# Designing a minibinder for the Volvox sexual inducer

The target was the sexual inducer glycoprotein of Volvox carteri.

Target sequence: SLLAVCLVFMAVGLCTGQIVDVKFPSCRCERELTPFAIKSAATQLTSRNPGVVNLYCFEIGIVNSGSGACYTEPASQNLSKVSVYAQAAQRDRLSAFGVLLAGAPVSNMTYLTPRWDSLNMTTISNLNFSKTQANGTRICLELFKPTTINEFCEREGASGSFCWVALFNDNNCVPPNSTVVISKRLCCPRFQSFLSP

Starting minibinder: MLTEKDIERAEELLKEAEKPGAYLEFAENSEVRSEAIELFEKIARSLGQEEFVEKQVEKLKKHYITDAFMLLRAALKAVR

Structure prediction before any mutation:
């Protein structure tokens, strides 16, 4: 069998490294370009209760030129939903989502109760942001200490300090195997956002 | 054929991808995406994963460059 062959090759160093795609997001949607992106650097901000929670933020940016079905899709001209790939075992560590509009002081952050589309996918929905509203807006995770974002986020064994974040043009998570006919093109580009030391 | 220069170039691209703002800059640069895909393809084929490569390459042309970088990073880890 493949397993038995792999074990023999490990003994002689021939069964190394399989390249495996990440299972995120787990909704029926195309991971094609839209106008919305997450910047590659995540940041830590001072939380509203520094003795109790850490606050880690992802900044939204706008891609000003592009092509393809998801980039031009009318539903993709607004941002509906953001999801973060999280370890199932860490779900109780997420105290809140934070939304901080561009240019606003941290004291103006809106805090929202976390929702979960699946065991590994925490979500903030019903954003309905235009490109202007989204540009520079930060979506934040409020995590109970001592949990860090590295411990919270799921990477399927990959090394490094990053989180997977997906941006959706739809508020629903249609199951990935669903055959329901939906006239809108469902789009969900995903991004690795890296923590600066 | 996979060369040491290919490996060095892949490492260089991945290092650049981790800088703040890189994904937005790279999103508008189809040449960087094509290069990342080509390097992923070379490495993955050197590991005998041709079926996986065939499934991924056409999708990667349509995805945000982050998918290409993720697969390239995984491919580099596998060849090491």
């Amino acid at each position: 069998s493949l397993l038995a062959v792999c074990l023999v090759f490990m003994a002689v160093g021939l069964c190394t490294g399989q390249i495996v795609d990440v299972k995120f997001p787990s909704c029926r949607c195309e991971r094609e370009l839209t106008p919305f992106a997450i910047k590659s650097a995540a940041t830590q901000l001072t939380s509203r209760n520094p003795g109790v929670v850490n606050l880690y933020c992802f900044e939204i940016g706008i891609v000003n030129s592009g092509s393809g079905a998801c980039y031009t899709e009318p539903a993709s001209q607004n941002l509906s939903k953001v999801s973060v790939y999280a370890q199932a075992a860490q779900r109780d560590r997420l105290s809140a989502f934070g939304v901080l509009l561009a240019g606003a002081p941290v004291s103006n952050m809106t805090y929202l109760t976390p929702r979960w589309d699946s065991l590994n996918m925490t979500t903030i929905s019903n954003l309905n942001f235009s490109k202007t509203q989204a540009n520079g807006t930060r979506i934040c995770l409020e995590l109970f200490k001592p949990t860090t974002i590295n411990e919270f986020c799921e990477r399927e064994g990959a090394s490094g300090s990053f989180c997977w974040v997906a941006l959706f043009n739809d508020n629903n998570c249609v199951p990935p195997n669903s055959t329901v006919v939906i006239s809108k093109r469902l789009c969900c580009p995903r991004f690795q956002s890296f923590l600066s030391p | 054929m996979l060369t040491e220069k290919d490996i060095e170039r892949a490492e260089e691209l991945l290092k650049e991808a981790e800088k703040p703002g890189a994904y937005l800059e790279f999103a508008e640069n189809s040449e960087v995406r094509s290069e990342a895909i080509e390097l992923f393809e070379k490495i993955a084929r050197s590991l005998g994963q041709e079926e996986f490569v065939e499934k991924q390459v056409e999708k990667l042309k349509k995805h945000y460059i982050t998918d290409a970088f993720m697969l390239l990073r995984a491919a580099l880890k596998a060849v090491r």

All structures and outcomes here came from computed predictions, not from measured affinities.

## The binder loop facing target R31 to L33, and nearby sites

The first candidate, K62H+T66S, was predicted to bind worse than the starting design. Binder K62 had rested against target E32 and shared a backbone hydrogen bond with L33, while binder T66 had bonded to the backbone of target R190. The new complex could not be modelled reliably, and the starting sequence remained the working design.

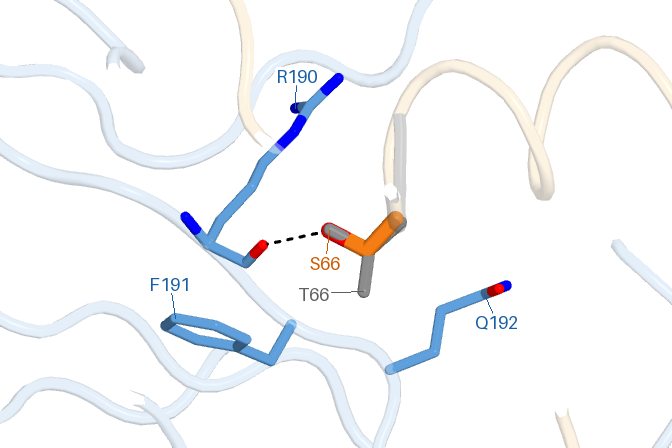
T66S beside target R190, F191 and Q192, with the old side chain gray, the new one orange and target residues blue. Dashes in these pictures mark polar contacts in a single prediction; the text goes by what most predictions agree on, which may be fewer bonds.

With E28L+K62Y, predicted binding was greatly reduced. Binder E28 had hydrogen-bonded to the backbone of target N64, which a leucine side chain cannot do. That loss may have mattered, but no dependable structure emerged to show it.

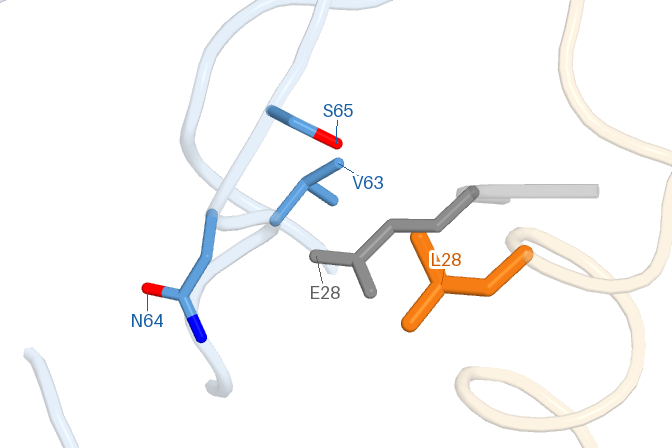
E28L beside target V63, N64 and S65.

A44Y+Q56N+K62Y was predicted to bind worse. Binder A44 had only grazed target I19, and binder Q56 had no lasting target partner. A bulky ring in place of alanine may have crowded the binder's helices, although the placement was too uncertain to tell.

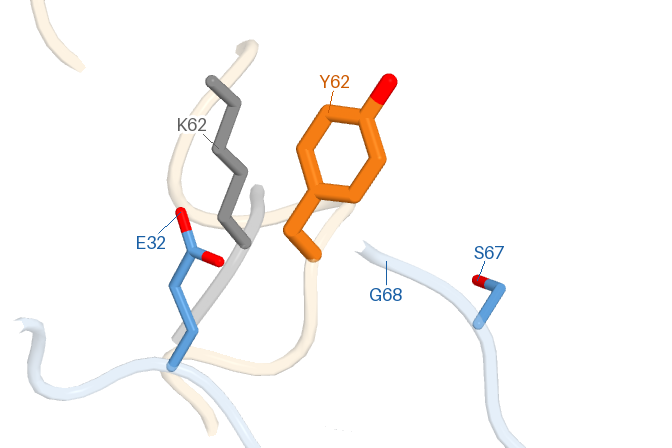
K62Y with target E32, S67 and G68.

K62E+D67H reduced predicted binding. Binder D67 had formed salt bridges with target R31 and R190. Histidine removed that negative charge, while the new glutamate risked repelling target E32. Both explanations remained inferences, since the binder found no convincing position.

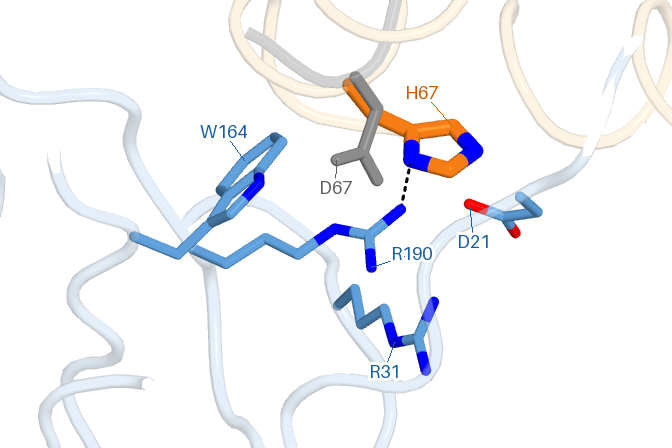
D67H among target D21, R31, W164 and R190.

## Contacts along the target backbone

Predicted binding fell with Q49E+T66E+A78E. Binder Q49 had hydrogen-bonded to the backbone of target G17 and I19, and binder A78 had touched G17. Charged glutamate is costly to bury and cannot donate side-chain hydrogen bonds as glutamine and threonine can. This offered a possible explanation, with no reliable complex to check it against.

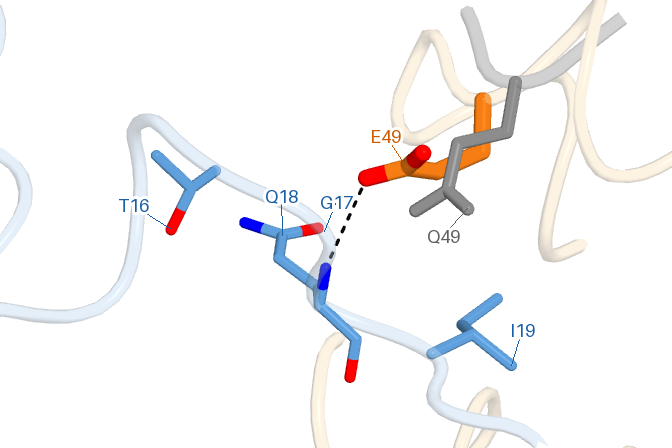
Q49E beside target T16, G17, Q18 and I19.

L24E+T66F left predicted binding about unchanged and was not kept. Binder E24 preserved leucine's contact with target K39 and added hydrogen bonds to S40. Binder F66 still lay against target F191 but lacked threonine's bond to the R190 backbone. Gains and losses may have cancelled.

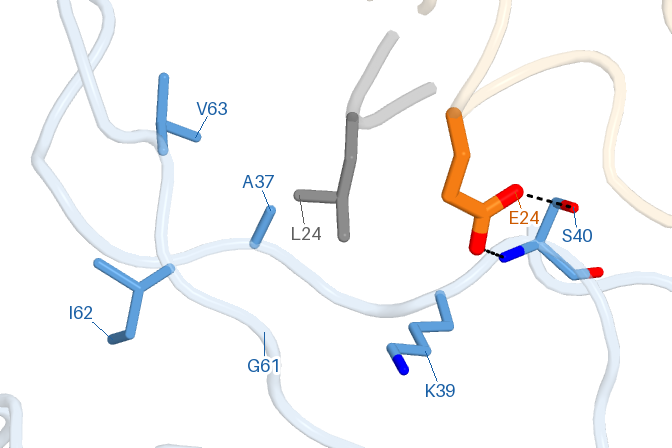
L24E near target K39, S40 and G61.

## The charged patch at target R31 and the surface at S40

Q56K+K62H+H63M was predicted to bind worse. Binder K56 gained a salt bridge with target D21 but also approached the positive target R31. Binder H62 and M63 kept their predecessors' contacts. Repulsion may have offset the new bridge, though the contacts gave no clear cause.

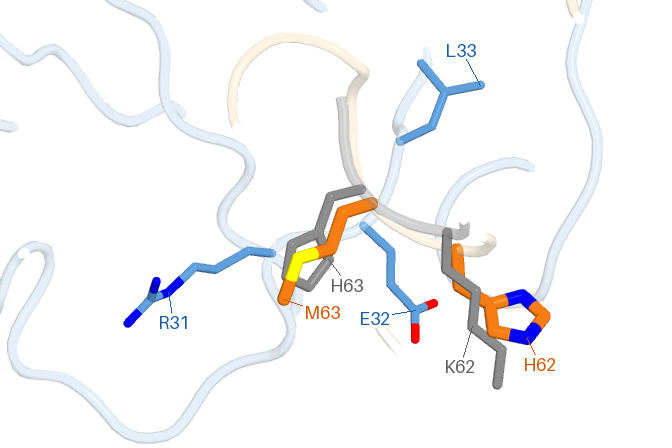
H63M and K62H facing target R31, E32 and L33.

Y23R+K62F+D67W sharply reduced predicted binding. Binder Y23 had lain against target S40 and Q192, and binder D67 had paired with the target's arginines. Giving up that ring and that charge together plausibly weakened separate parts of the interface, but the new arrangement could not be trusted.

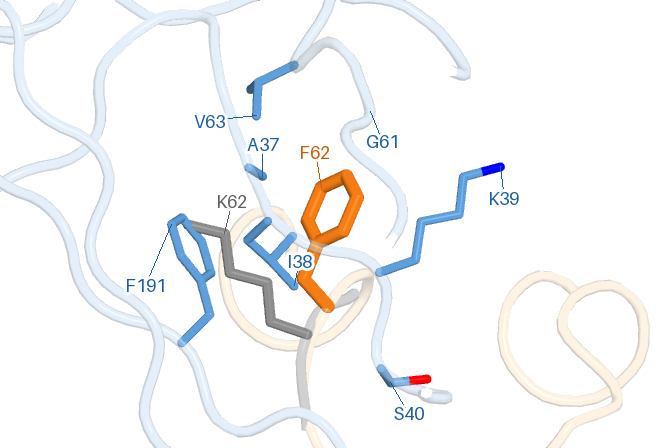
K62F, with the old binder laid onto the new pose, near target A37 to S40, G61, V63 and F191.

For Y23L+K62N+A78R, predicted binding was reduced. Leucine lacked the flat ring and hydroxyl of binder Y23, and arginine brought bulk where binder A78 had met target G17. The modelled contacts were too uncertain to separate these effects.

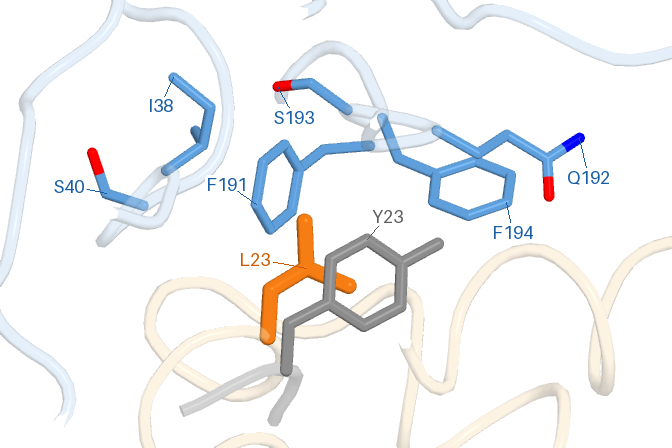
Y23L near target I38, S40 and F191 to F194.

## The target strand at F191 and the region around I19

Y64A+T66S+A74Q was predicted to bind far better and became the working design. Binder Y64 had touched target L33, A37, V63, P189 and F191, whereas alanine reached only F191. Binder S66 hydrogen-bonded to the backbone of target Q192, where threonine had used R190. Binder A74 had scarcely reached target I19, but glutamine packed against it and bonded to the V20 backbone.

Removing the large ring may have let the binder settle more comfortably while glutamine added an anchor. No mutation was tested alone, but the tyrosine's extensive contacts had proved dispensable.

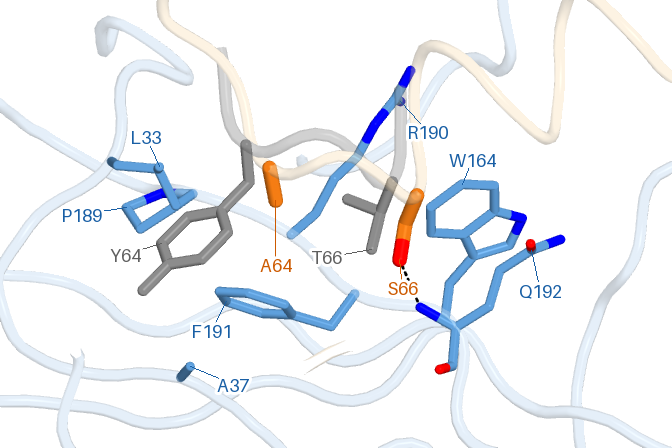
Y64A and T66S with target L33, A37, W164 and P189 to Q192.

Against this new working design, F52V+I65Y+F69Y reduced predicted binding. Binder V52 still met target I19, binder Y65 made no lasting target contact, and binder Y69 newly reached target Q192 and F194. These contacts did not explain the decline.

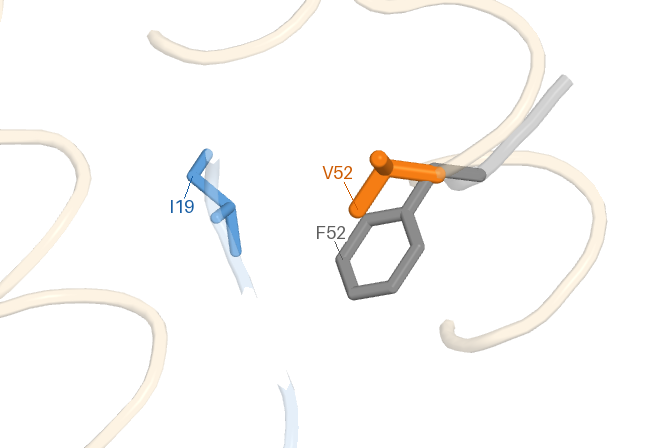
F52V beside target I19.

Predicted binding was essentially unchanged by E28N+F40L+F52M, which was set aside. Binder N28 bonded to the backbone of target S65 instead of N64. At target I19, binder M52 maintained packing while the smaller L40 nearly lost touch, suggesting some latitude in the hydrophobic groups covering this residue.

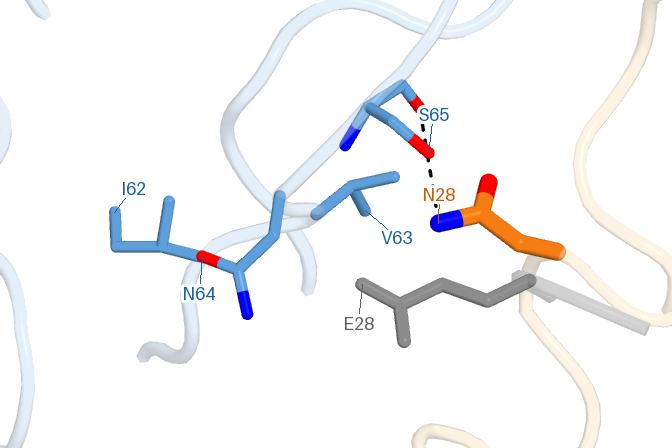
E28N along target I62 to S65.

## The surface around target W164 and Q192

K62Y+D67Y+M70H was predicted to bind about as well as the working design and did not replace it. Binder Y62 retained the backbone bond to target L33. Binder Y67 traded aspartate's salt bridge with target R190 for a hydrogen bond to D21 and added packing against V22 and W164. Binder H70 stayed on target W164 and bonded to Q192. The new contacts may have compensated for the lost charge.

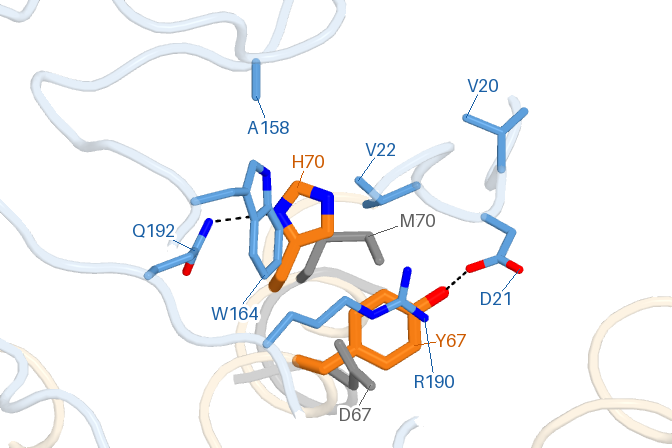
M70H and D67Y among target D21, V22, W164, R190 and Q192.

F52L+H63E+R73W was predicted to bind far worse. Binder L52 stayed on target I19, and binder E63 gained a salt bridge with target R31. However, binder W73 lay against target S159 and G160, giving up arginine's hydrogen bond to Q192, and binder S66 lost its bond to that residue too. Disruption around target Q192 may have outweighed the new charge pair.

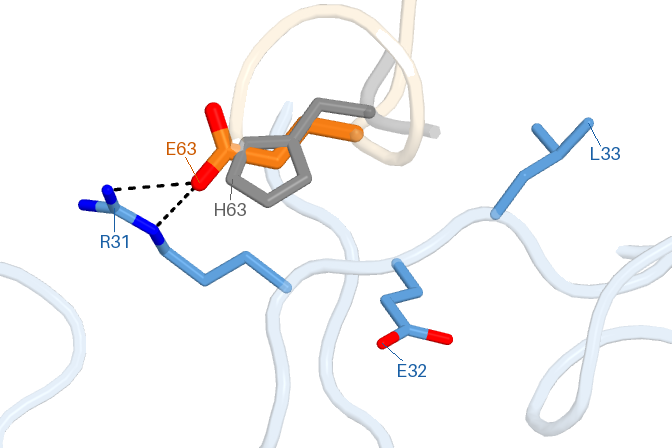
H63E facing target R31, E32 and L33.

Y23A+R73L probably reduced predicted binding. Alanine could not reproduce the packing of binder Y23 against target S40 and Q192, and leucine could not supply the hydrogen bond from binder R73 to Q192. Though uncertain, the result again pointed toward that target glutamine.

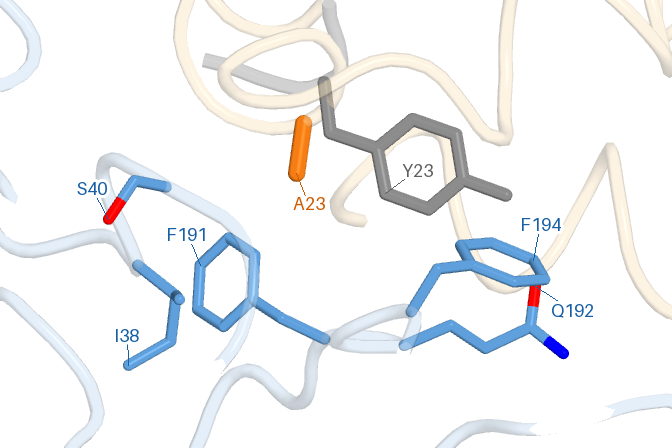
Y23A near target I38, S40, F191, Q192 and F194.

F52V+H63R+M70F improved predicted binding, and all three mutations were carried forward. Binder M70 had touched target V22 and W164. Phenylalanine kept both and extended to D21, A158 and Q192, so its broad ring may have filled this partly hydrophobic surface better. Binder V52 remained on target I19, while binder R63 sat near target R31 despite their like charges. The ring was a plausible contributor, but its effect was not isolated.

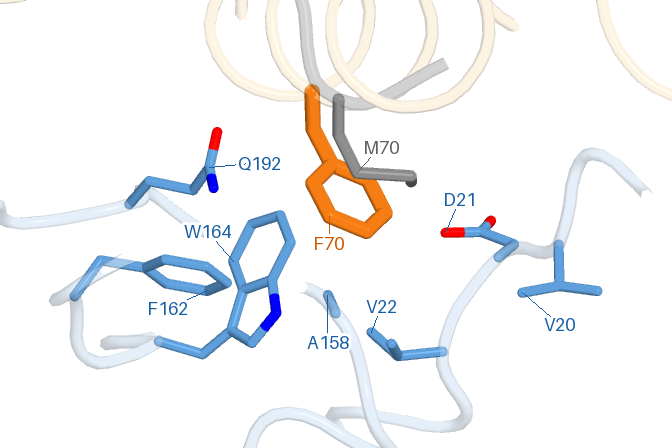
M70F among target D21, V22, A158, W164 and Q192.

## The edge formed by target K39, S40 and V63

G21D+K62H was predicted to bind better and became the working design. Binder G21 had lacked a steady partner, whereas the new aspartate formed a salt bridge with target K39. Binder H62 largely withdrew from the target and lost the backbone bond to L33, while binder R63 gained a salt bridge with target D21. The charge pairs may have driven the gain. K62H had also appeared in rejected candidates, a reminder that a group's outcome cannot be assigned to each member.

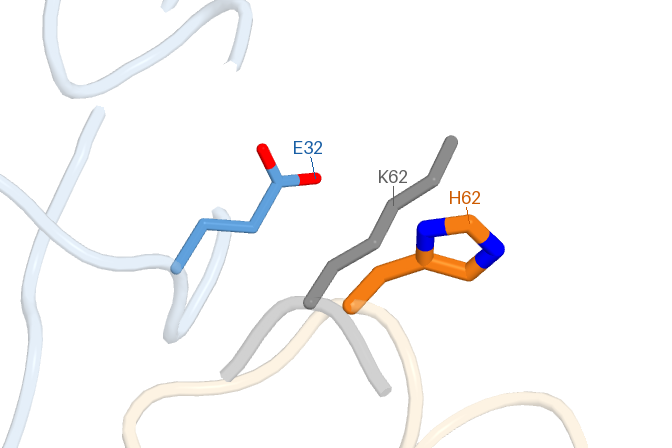
K62H beside target E32.

With E28Q+S34K, predicted binding was reduced. In the working design, binder E28 had touched target G66 and hydrogen-bonded to S67. Glutamine only brushed target V63 to S65, and binder position 34 had no stable target contact before or after. The neutral amide may have held this target loop less well, although asparagine had been tolerated in an earlier combination.

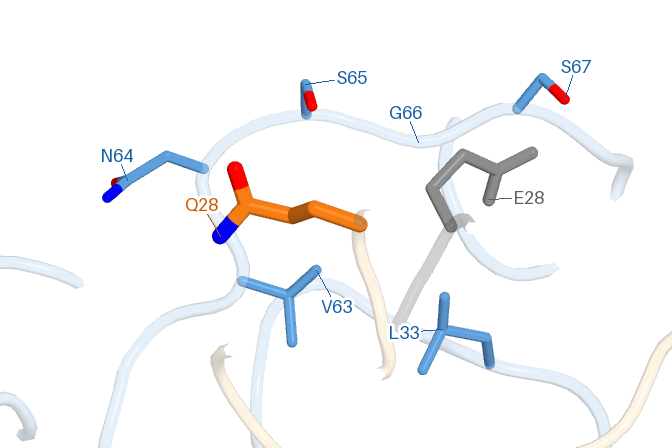
E28Q with target L33 and V63 to S67.

P20W+Y23I+A64G was predicted to bind worse. Backbone hydrogen bonds from binder P20 to target S40 and from binder A64 to target R31 disappeared. The binder shifted, and its I23 met target K39 and G61 instead of tyrosine's partners I38, S40, F191 and Q192. Removing proline and introducing glycine may also have loosened both binder loops.

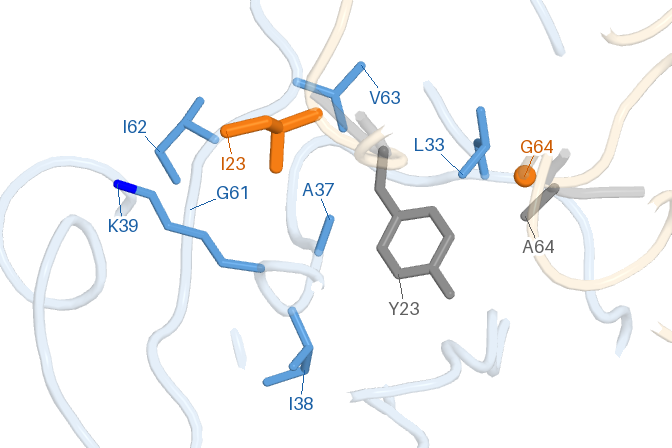
Y23I and A64G near target L33, I38, K39 and G61.

## The interface as a whole

The best design overall carried G21D+F52V+K62H+H63R+Y64A+T66S+M70F+A74Q and was predicted to bind far better than the start, with a confidently modelled interface.

Final sequence: MLTEKDIERAEELLKEAEKPDAYLEFAENSEVRSEAIELFEKIARSLGQEEVVEKQVEKLKHRAISDAFFLLRQALKAVR

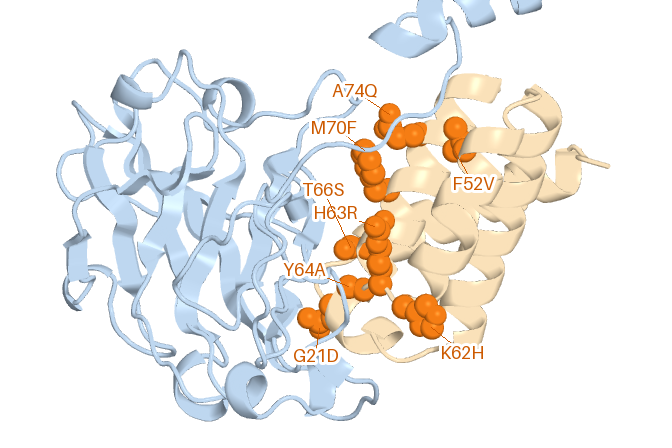
The whole final complex, with the target pale blue, the binder pale orange and side chains that differ from the start as orange spheres.

The predictions favored aromatic side chains at two binder positions: Y23 between target S40 and Q192, and F70 over target V22 and W164. They also favored small residues at binder 64 and 66 together with glutamine at 74. Target I19 was covered by the binder's hydrophobic F40 and V52, with binder Q49 bonding to its backbone.

Around this packing, the preferred design placed an acid at binder 21 opposite target K39, arginine at binder 63 opposite target D21, and binder D67 against target R31 and R190. Binder E28 and R73 supplied hydrogen bonds to target S67 and Q192, respectively.

The predictions generally disfavored candidates that replaced binder Y23, put hydrophobic residues at 73, or introduced glutamates together at 49, 66 and 78. Because mutations always came in groups, these preferences remained inferences, and neither an extra salt bridge nor wider contact guaranteed better predicted binding.